# A nanobody against an HTH LytTR-type domain

The starting design was a nanobody (VHH) modelled with its CDR3 loop lying along a strand of the target, an HTH LytTR-type domain-containing protein from *Arcticibacterium luteifluviistationis*. No experiments were involved: structures and binding effects alike were computational predictions.

Target sequence: MKILNQPKFLNQTEPSMISHLQASSNYTVLTMKNGKKLISAYHLKTFEILFSDEDFIRINRANLVNSSFIKRTVLSDHGIYIQLKNKEEILIPRRRKAMLQEKYPNLFTTSQTTL

Starting nanobody: QVQLVESGGGLVQAGDSLRLSCAASGRILSHYIMAWFRQAPGKEREFVAAIVWGGDGAYYADSVRGRFTISKDNAKNTVNLRMNSLKSEDTAIYYCAAVSNGFLDTNDPLDSVDYWGQGTQVTVSS

The predicted pose of the binder on its target:
Amino acid sequence: MKILNQPKFLNQTEPSMISHLQASSNYTVLTMKNGKKLISAYHLKTFEILFSDEDFIRINRANLVNSSFIKRTVLSDHGIYIQLKNKEEILIPRRRKAMLQEKYPNLFTTSQTTL
Amino acid sequence: QVQLVESGGGLVQAGDSLRLSCAASGRILSHYIMAWFRQAPGKEREFVAAIVWGGDGAYYADSVRGRFTISKDNAKNTVNLRMNSLKSEDTAIYYCAAVSNGFLDTNDPLDSVDYWGQGTQVTVSS
Repeated sequence: MKILNQPKFLNQTEPSMISHLQASSNYTVLTMKNGKKLISAYHLKTFEILFSDEDFIRINRANLVNSSFIKRTVLSDHGIYIQLKNKEEILIPRRRKAMLQEKYPNLFTTSQTTL
Repeated sequence: QVQLVESGGGLVQAGDSLRLSCAASGRILSHYIMAWFRQAPGKEREFVAAIVWGGDGAYYADSVRGRFTISKDNAKNTVNLRMNSLKSEDTAIYYCAAVSNGFLDTNDPLDSVDYWGQGTQVTVSS
């Protein structure tokens, strides 16, 4: 499906190549699975809409994550977070836990407790 | 079609500050990324800093982070680079650049650029 006014770059990039996207002020940083980074002038919401039929999960206000790149969910003294395959950690806000657990129950069935 | 003209280069002492300006002619759309690159003698052109035209989000090369500040003035159609705490290794020709598709590959940034300025020389003496 082709979305009107989508960036030219996205016509040449498969969503499966992306590990996660992070909002930064007025731009988005796309991190590829091979570690390369792209800076995009488009807002994170644009990508959330474009990838709505893909296996991406909006973890919090600033992070959209390819579920295939999630290693585990971790419960710690500092809260609950997602650990990515590159060991980057993304906080699950308390207000989003219930919705994420309902929509993506498998995200929480293999969680790991650490200190 | 975009044309870019840099100004503000010159000779300064290590530790000094300098401000570069890039005047753009033509239409700069909100999704453009405006950037500064530099090329030292005998080296390849390298990325310095970038800013989204429709916002104020900025991205910096590690070698200049904390010392350089990129900014823009949409009303004047200009992009600026304030360079503080200059070092001899900052000596280079500085180029203004535009990335019109709104995507900058940080590992191969030269391929992202559609429009280049002519450059302005910055020389930092010890």

Numbering runs sequentially along each chain, without an antibody scheme. Binder Gly102, Leu104 and Thr106 formed main-chain hydrogen bonds with target Ala41, Ile39 and Lys37, respectively, while binder Phe103 sat among target Pro7, Phe9, Ser40, Tyr42 and Phe47. CDR1 and CDR2 met target Tyr27, Ile39, Ala41 and Tyr42. Each design was made from and compared with the best so far, called the reference.

## F103S

Predicted binding strength for the F103S variant was far lower than for the reference. With serine replacing the ring that had rested against target Phe9, Tyr42 and Phe47, the binder could not be placed reliably. A small polar side chain probably could not cover this aromatic patch.

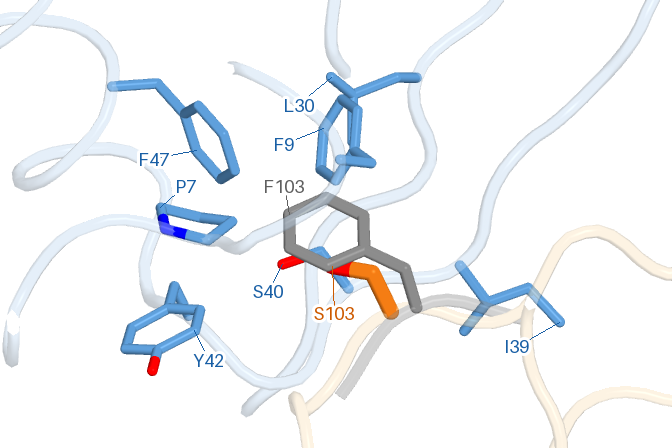
F103S beside target Phe9, Tyr42 and Phe47, with the old side chain gray, the new one orange and target residues blue. Only one of the repeated predictions is pictured each time, with dashes for its possible hydrogen bonds; the description keeps to bonds found in a majority of the models.

## D56N, N101F, G102H and T106F

Introduced together, D56N, N101F, G102H and T106F were predicted to impair binding severely. Binder Asp56 and Asn101 had only grazed the target, whereas Gly102 and Thr106 had bonded to its backbone. No dependable complex emerged. Added bulk may have disrupted that pairing, although no single edit could be blamed.

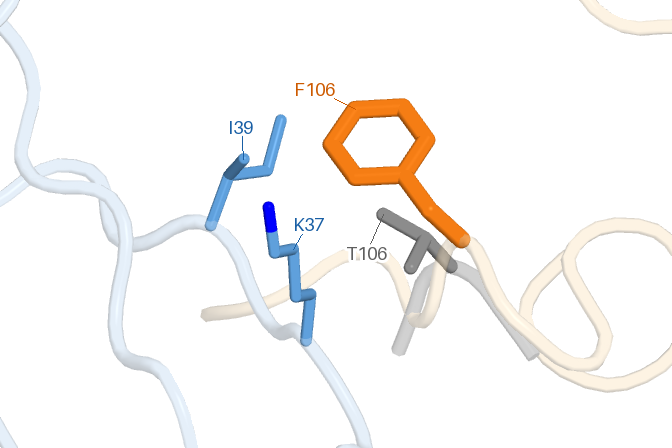
T106F beside target Lys37 and Ile39.

## V52T, Y59F, G102N and F103T

For V52T, Y59F, G102N and F103T, computed affinity was badly compromised. Binder Val52 had contacted target Tyr27 and Ala41, and binder Tyr59 target Ile39; the variant's position was uncertain. Given F103S, losing the Phe103 ring was a plausible cause, though not isolated here.

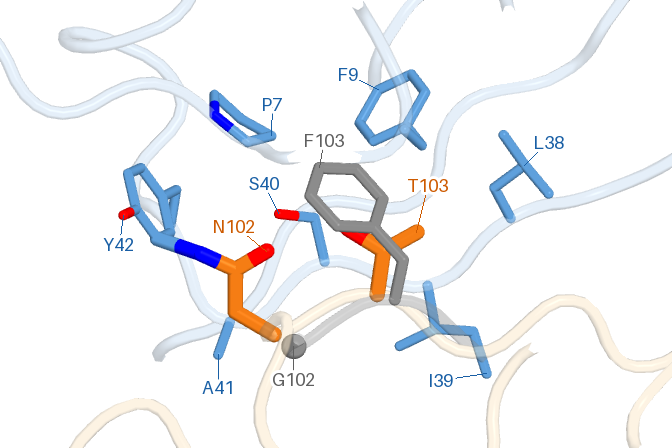
F103T and G102N near target Phe9, Ala41 and Tyr42.

## G57A

The G57A variant seemed, by prediction, to bind more weakly than the reference. Gly57 in CDR2 had skimmed target Ser25, Asn26 and Tyr27, and alanine left the docking unresolved. This position may require glycine's small size or backbone freedom.

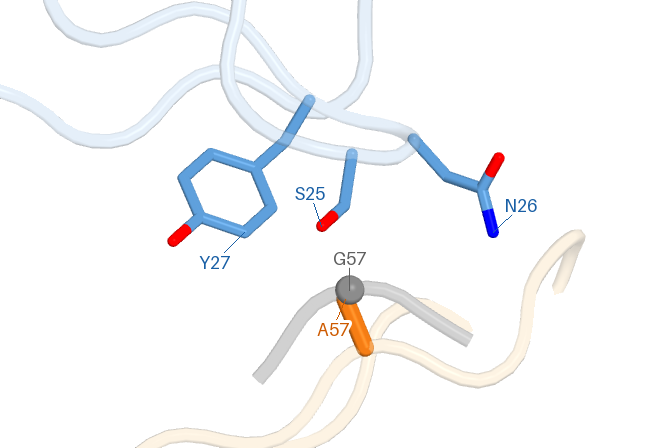
G57A near target Ser25, Asn26 and Tyr27.

## T106I

When introduced into this binder, T106I improved predicted binding, giving a new reference. Isoleucine in CDR3 gave up threonine's side-chain hydrogen bond to the backbone of target Lys37, but kept the main-chain bond and rested against both Lys37 and Ile39. Branched like threonine but nonpolar, it probably suited Ile39 and the lysine's hydrocarbon stem.

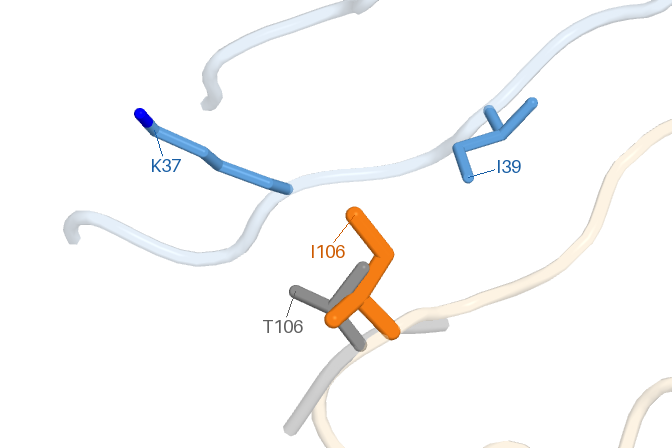
T106I beside target Lys37 and Ile39.

## G57R

With G57R, modelled affinity was severely compromised. Glycine had lain lightly against target Asn26 and Tyr27. The binder now docked differently, with arginine against target Gly79 and near the like charge of Arg94. As with alanine, the original arrangement apparently did not accommodate a side chain here.

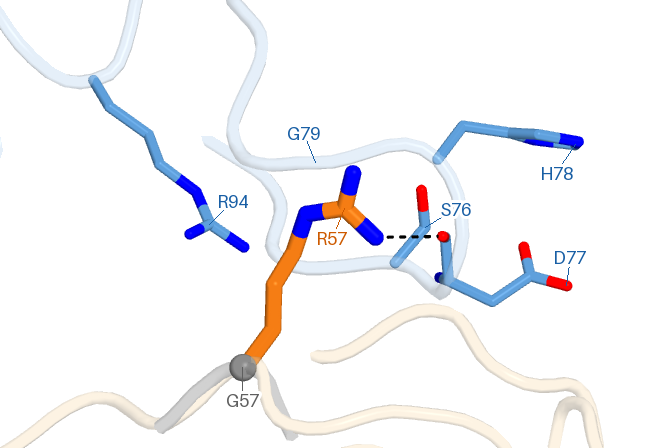
G57R near target Gly79 and Arg94, with the old binder laid onto the new pose.

## D108Q

Expected binding strength for D108Q was about level with the reference, and the edit was not kept. Asp108 in CDR3 had formed a salt bridge with target Lys36, which glutamine only brushed. The bridge perhaps contributed little net energy, as is common when water competes for charges.

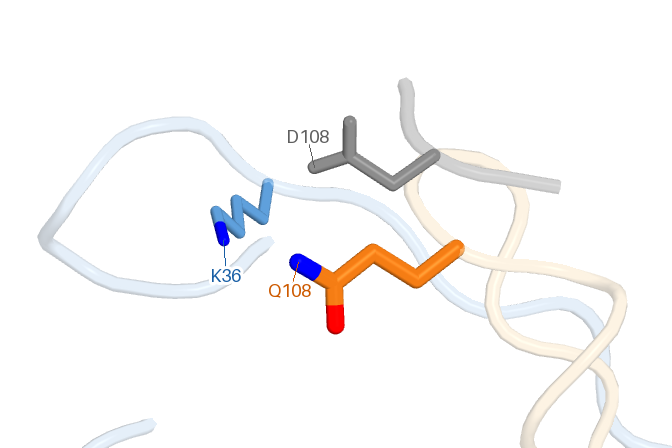
D108Q beside target Lys36.

## N101S

Introducing N101S had essentially no effect on predicted binding, so the reference stood. Asn101 in CDR3 had leaned on target Pro7 and Lys8, while serine scarcely reached Pro7 and Tyr42. Asparagine's contacts therefore seemed dispensable.

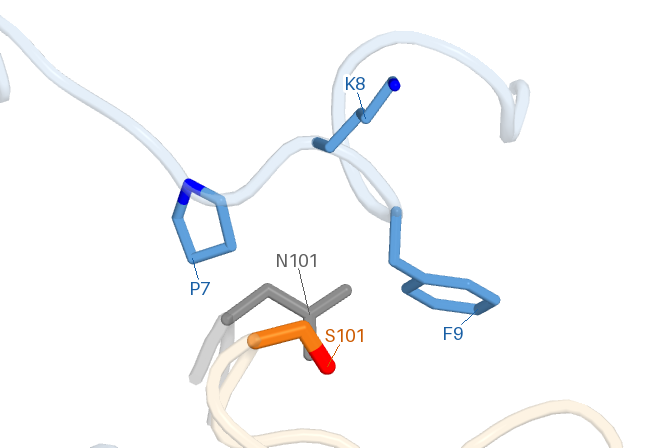
N101S near target Pro7, Lys8 and Phe9.

## D105S

Computed affinity for D105S was improved, and this design became the reference. Asp105 in CDR3 had formed a salt bridge with target Lys36; serine made only glancing contact with Lys37 and Leu38. These contacts did not explain the gain, though a small neutral group may be easier to seat beside leucine.

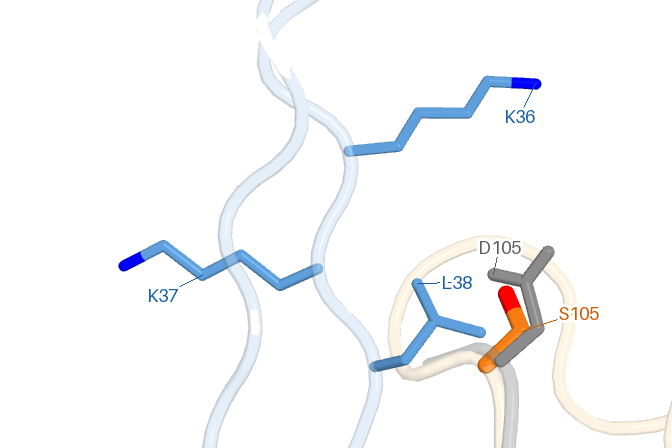
D105S near target Lys36, Lys37 and Leu38.

## L104I

The L104I variant was predicted to bind far more weakly than the reference. Both isomers kept the CDR3 main-chain bond and side-chain contact with target Ile39, but binder Ile33 lost its own contact with that residue. Branching nearer the backbone may have disturbed the neighbouring packing, although the contacts hardly explained so large a loss.

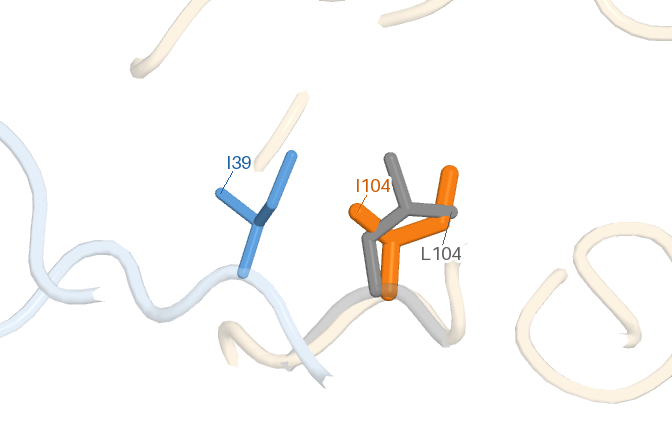
L104I beside target Ile39.

## V99A, N101D, L110E and S112T

Together, the CDR3 edits V99A, N101D, L110E and S112T improved modelled binding, and all were carried forward. Where Asn101 had been marginal in the reference, aspartate lay against target Pro7 and hydrogen-bonded to the Lys8 backbone, a role suited to a carboxylate. Binder Thr112 newly grazed target Leu38, while positions 99 and 110 made no lasting contact before or after.

Elsewhere, binder Ile33 gained contact with target Ser40, and the backbones of binder Ala58 and Gly102 gained hydrogen bonds to target Tyr27 and Ser40, respectively. Packing was lost between binder His31 and target Tyr42, and between binder Leu104 and target Ile39. No edit could be credited alone.

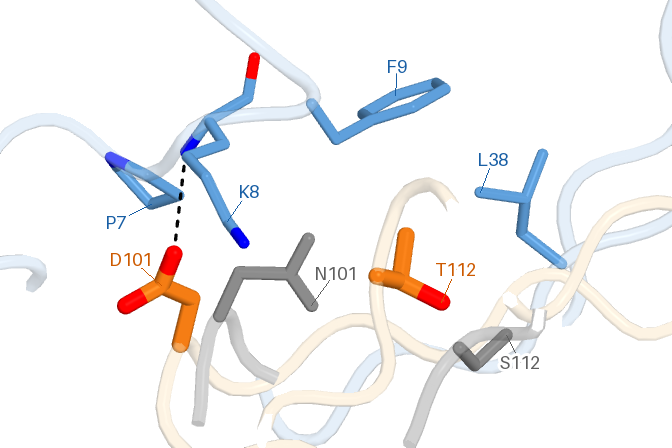
N101D and S112T near target Pro7, Lys8 and Leu38.

## Y59I

Predicted affinity for Y59I was essentially unaltered, and tyrosine stayed in CDR2. Isoleucine retained contact with target Tyr27 and Ile39 but not Val29. The newly gained bonds from binder Ala58 and Gly102 disappeared, while Leu104 again nestled against target Ile39, perhaps in compensation.

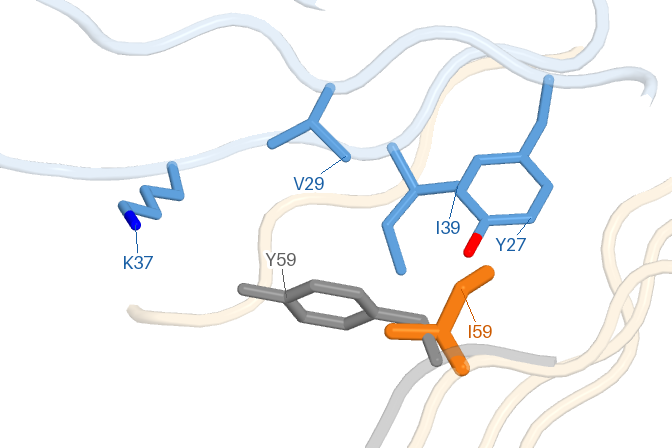
Y59I near target Tyr27, Val29 and Ile39.

## S30W

Computed binding strength for S30W was about equal to that of the reference, which was retained. Ser30 in CDR1 had just reached target Met1, whereas tryptophan lay against Tyr42. The added aromatic contact brought no evident benefit.

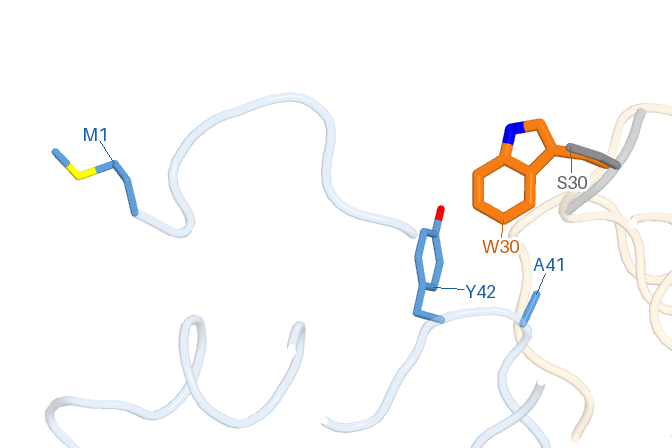
S30W near target Met1, Ala41 and Tyr42.

## V52W, Y59D, G102I and S105F

In combination, V52W, Y59D, G102I and S105F greatly impaired predicted binding. Binder Val52, Gly102 and Ser105 had fitted against the target stretch from Leu38 to Ala41, and binder Tyr59 against target Tyr27, Val29 and Ile39. No credible arrangement was found. Crowding, or charge facing a nonpolar patch, could have been responsible.

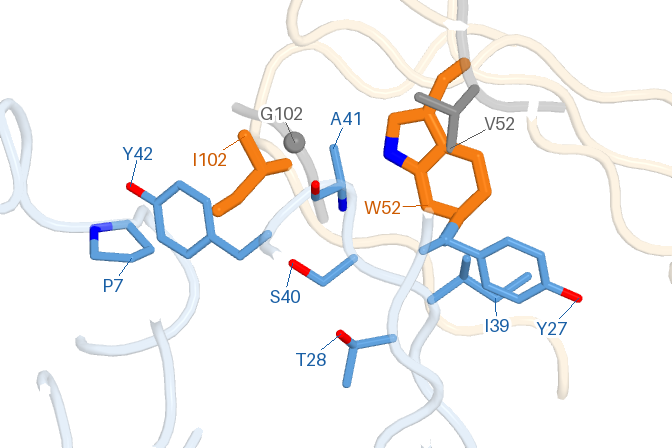
G102I and V52W near target Tyr27, Ser40 and Ala41.

## I33T, G55R, F103Y and L104M

For I33T, G55R, F103Y and L104M, expected affinity was heavily compromised. Binder Ile33 and Leu104 had engaged target Ile39, binder Gly55 had skirted target Asn26, and the pocket around binder Phe103 had included target Leu10 and Leu30. The variant had no trustworthy placement. Burying a tyrosine hydroxyl there might have been costly, but the effects could not be separated.

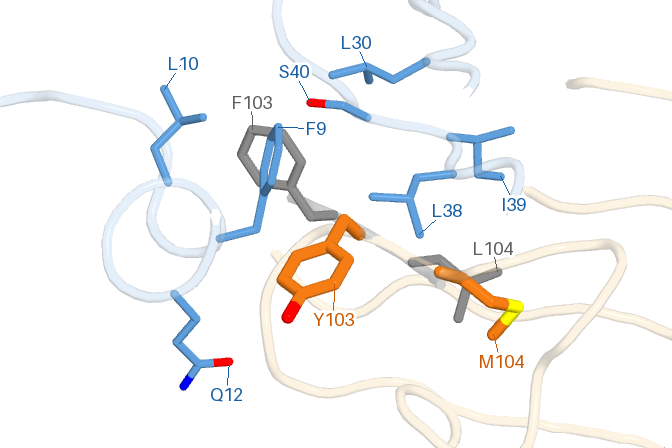
F103Y and L104M near target Phe9, Leu10, Leu30 and Ile39.

## The resulting design and the target's preferences

The best design carried V99A, N101D, D105S, T106I, L110E and S112T, all in CDR3. It was predicted to bind far better than the starting nanobody, through a confidently modelled interface.

Final nanobody: QVQLVESGGGLVQAGDSLRLSCAASGRILSHYIMAWFRQAPGKEREFVAAIVWGGDGAYYADSVRGRFTISKDNAKNTVNLRMNSLKSEDTAIYYCAAASDGFLSINDPEDTVDYWGQGTQVTVSS

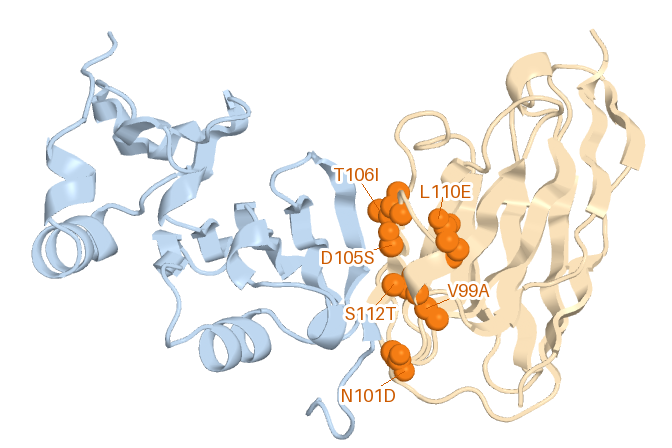
The final complex, with the target pale blue, the binder pale orange and side chains differing from the start as orange spheres.

The predictions favored a CDR3 whose backbone paired with target Ala41, Ile39 and Lys37, using glycine at 102, leucine at 104 and isoleucine at 106, with Phe103 filling the nonpolar pocket. They preferred serine to aspartate at binder position 105 and supported Asp101 near target Lys8, though only within a group of edits. Binder Ile33, Val52 and either tyrosine or isoleucine at 59 supplied the adjoining nonpolar surface.

They disfavored replacing binder Gly57, putting a small polar residue at 103, or exchanging Leu104 for isoleucine. Every combination that enlarged Gly102 also fared poorly, although that change was never tested alone. Overall, close fit along the target strand appeared to matter more to predicted binding than salt bridges to target Lys36.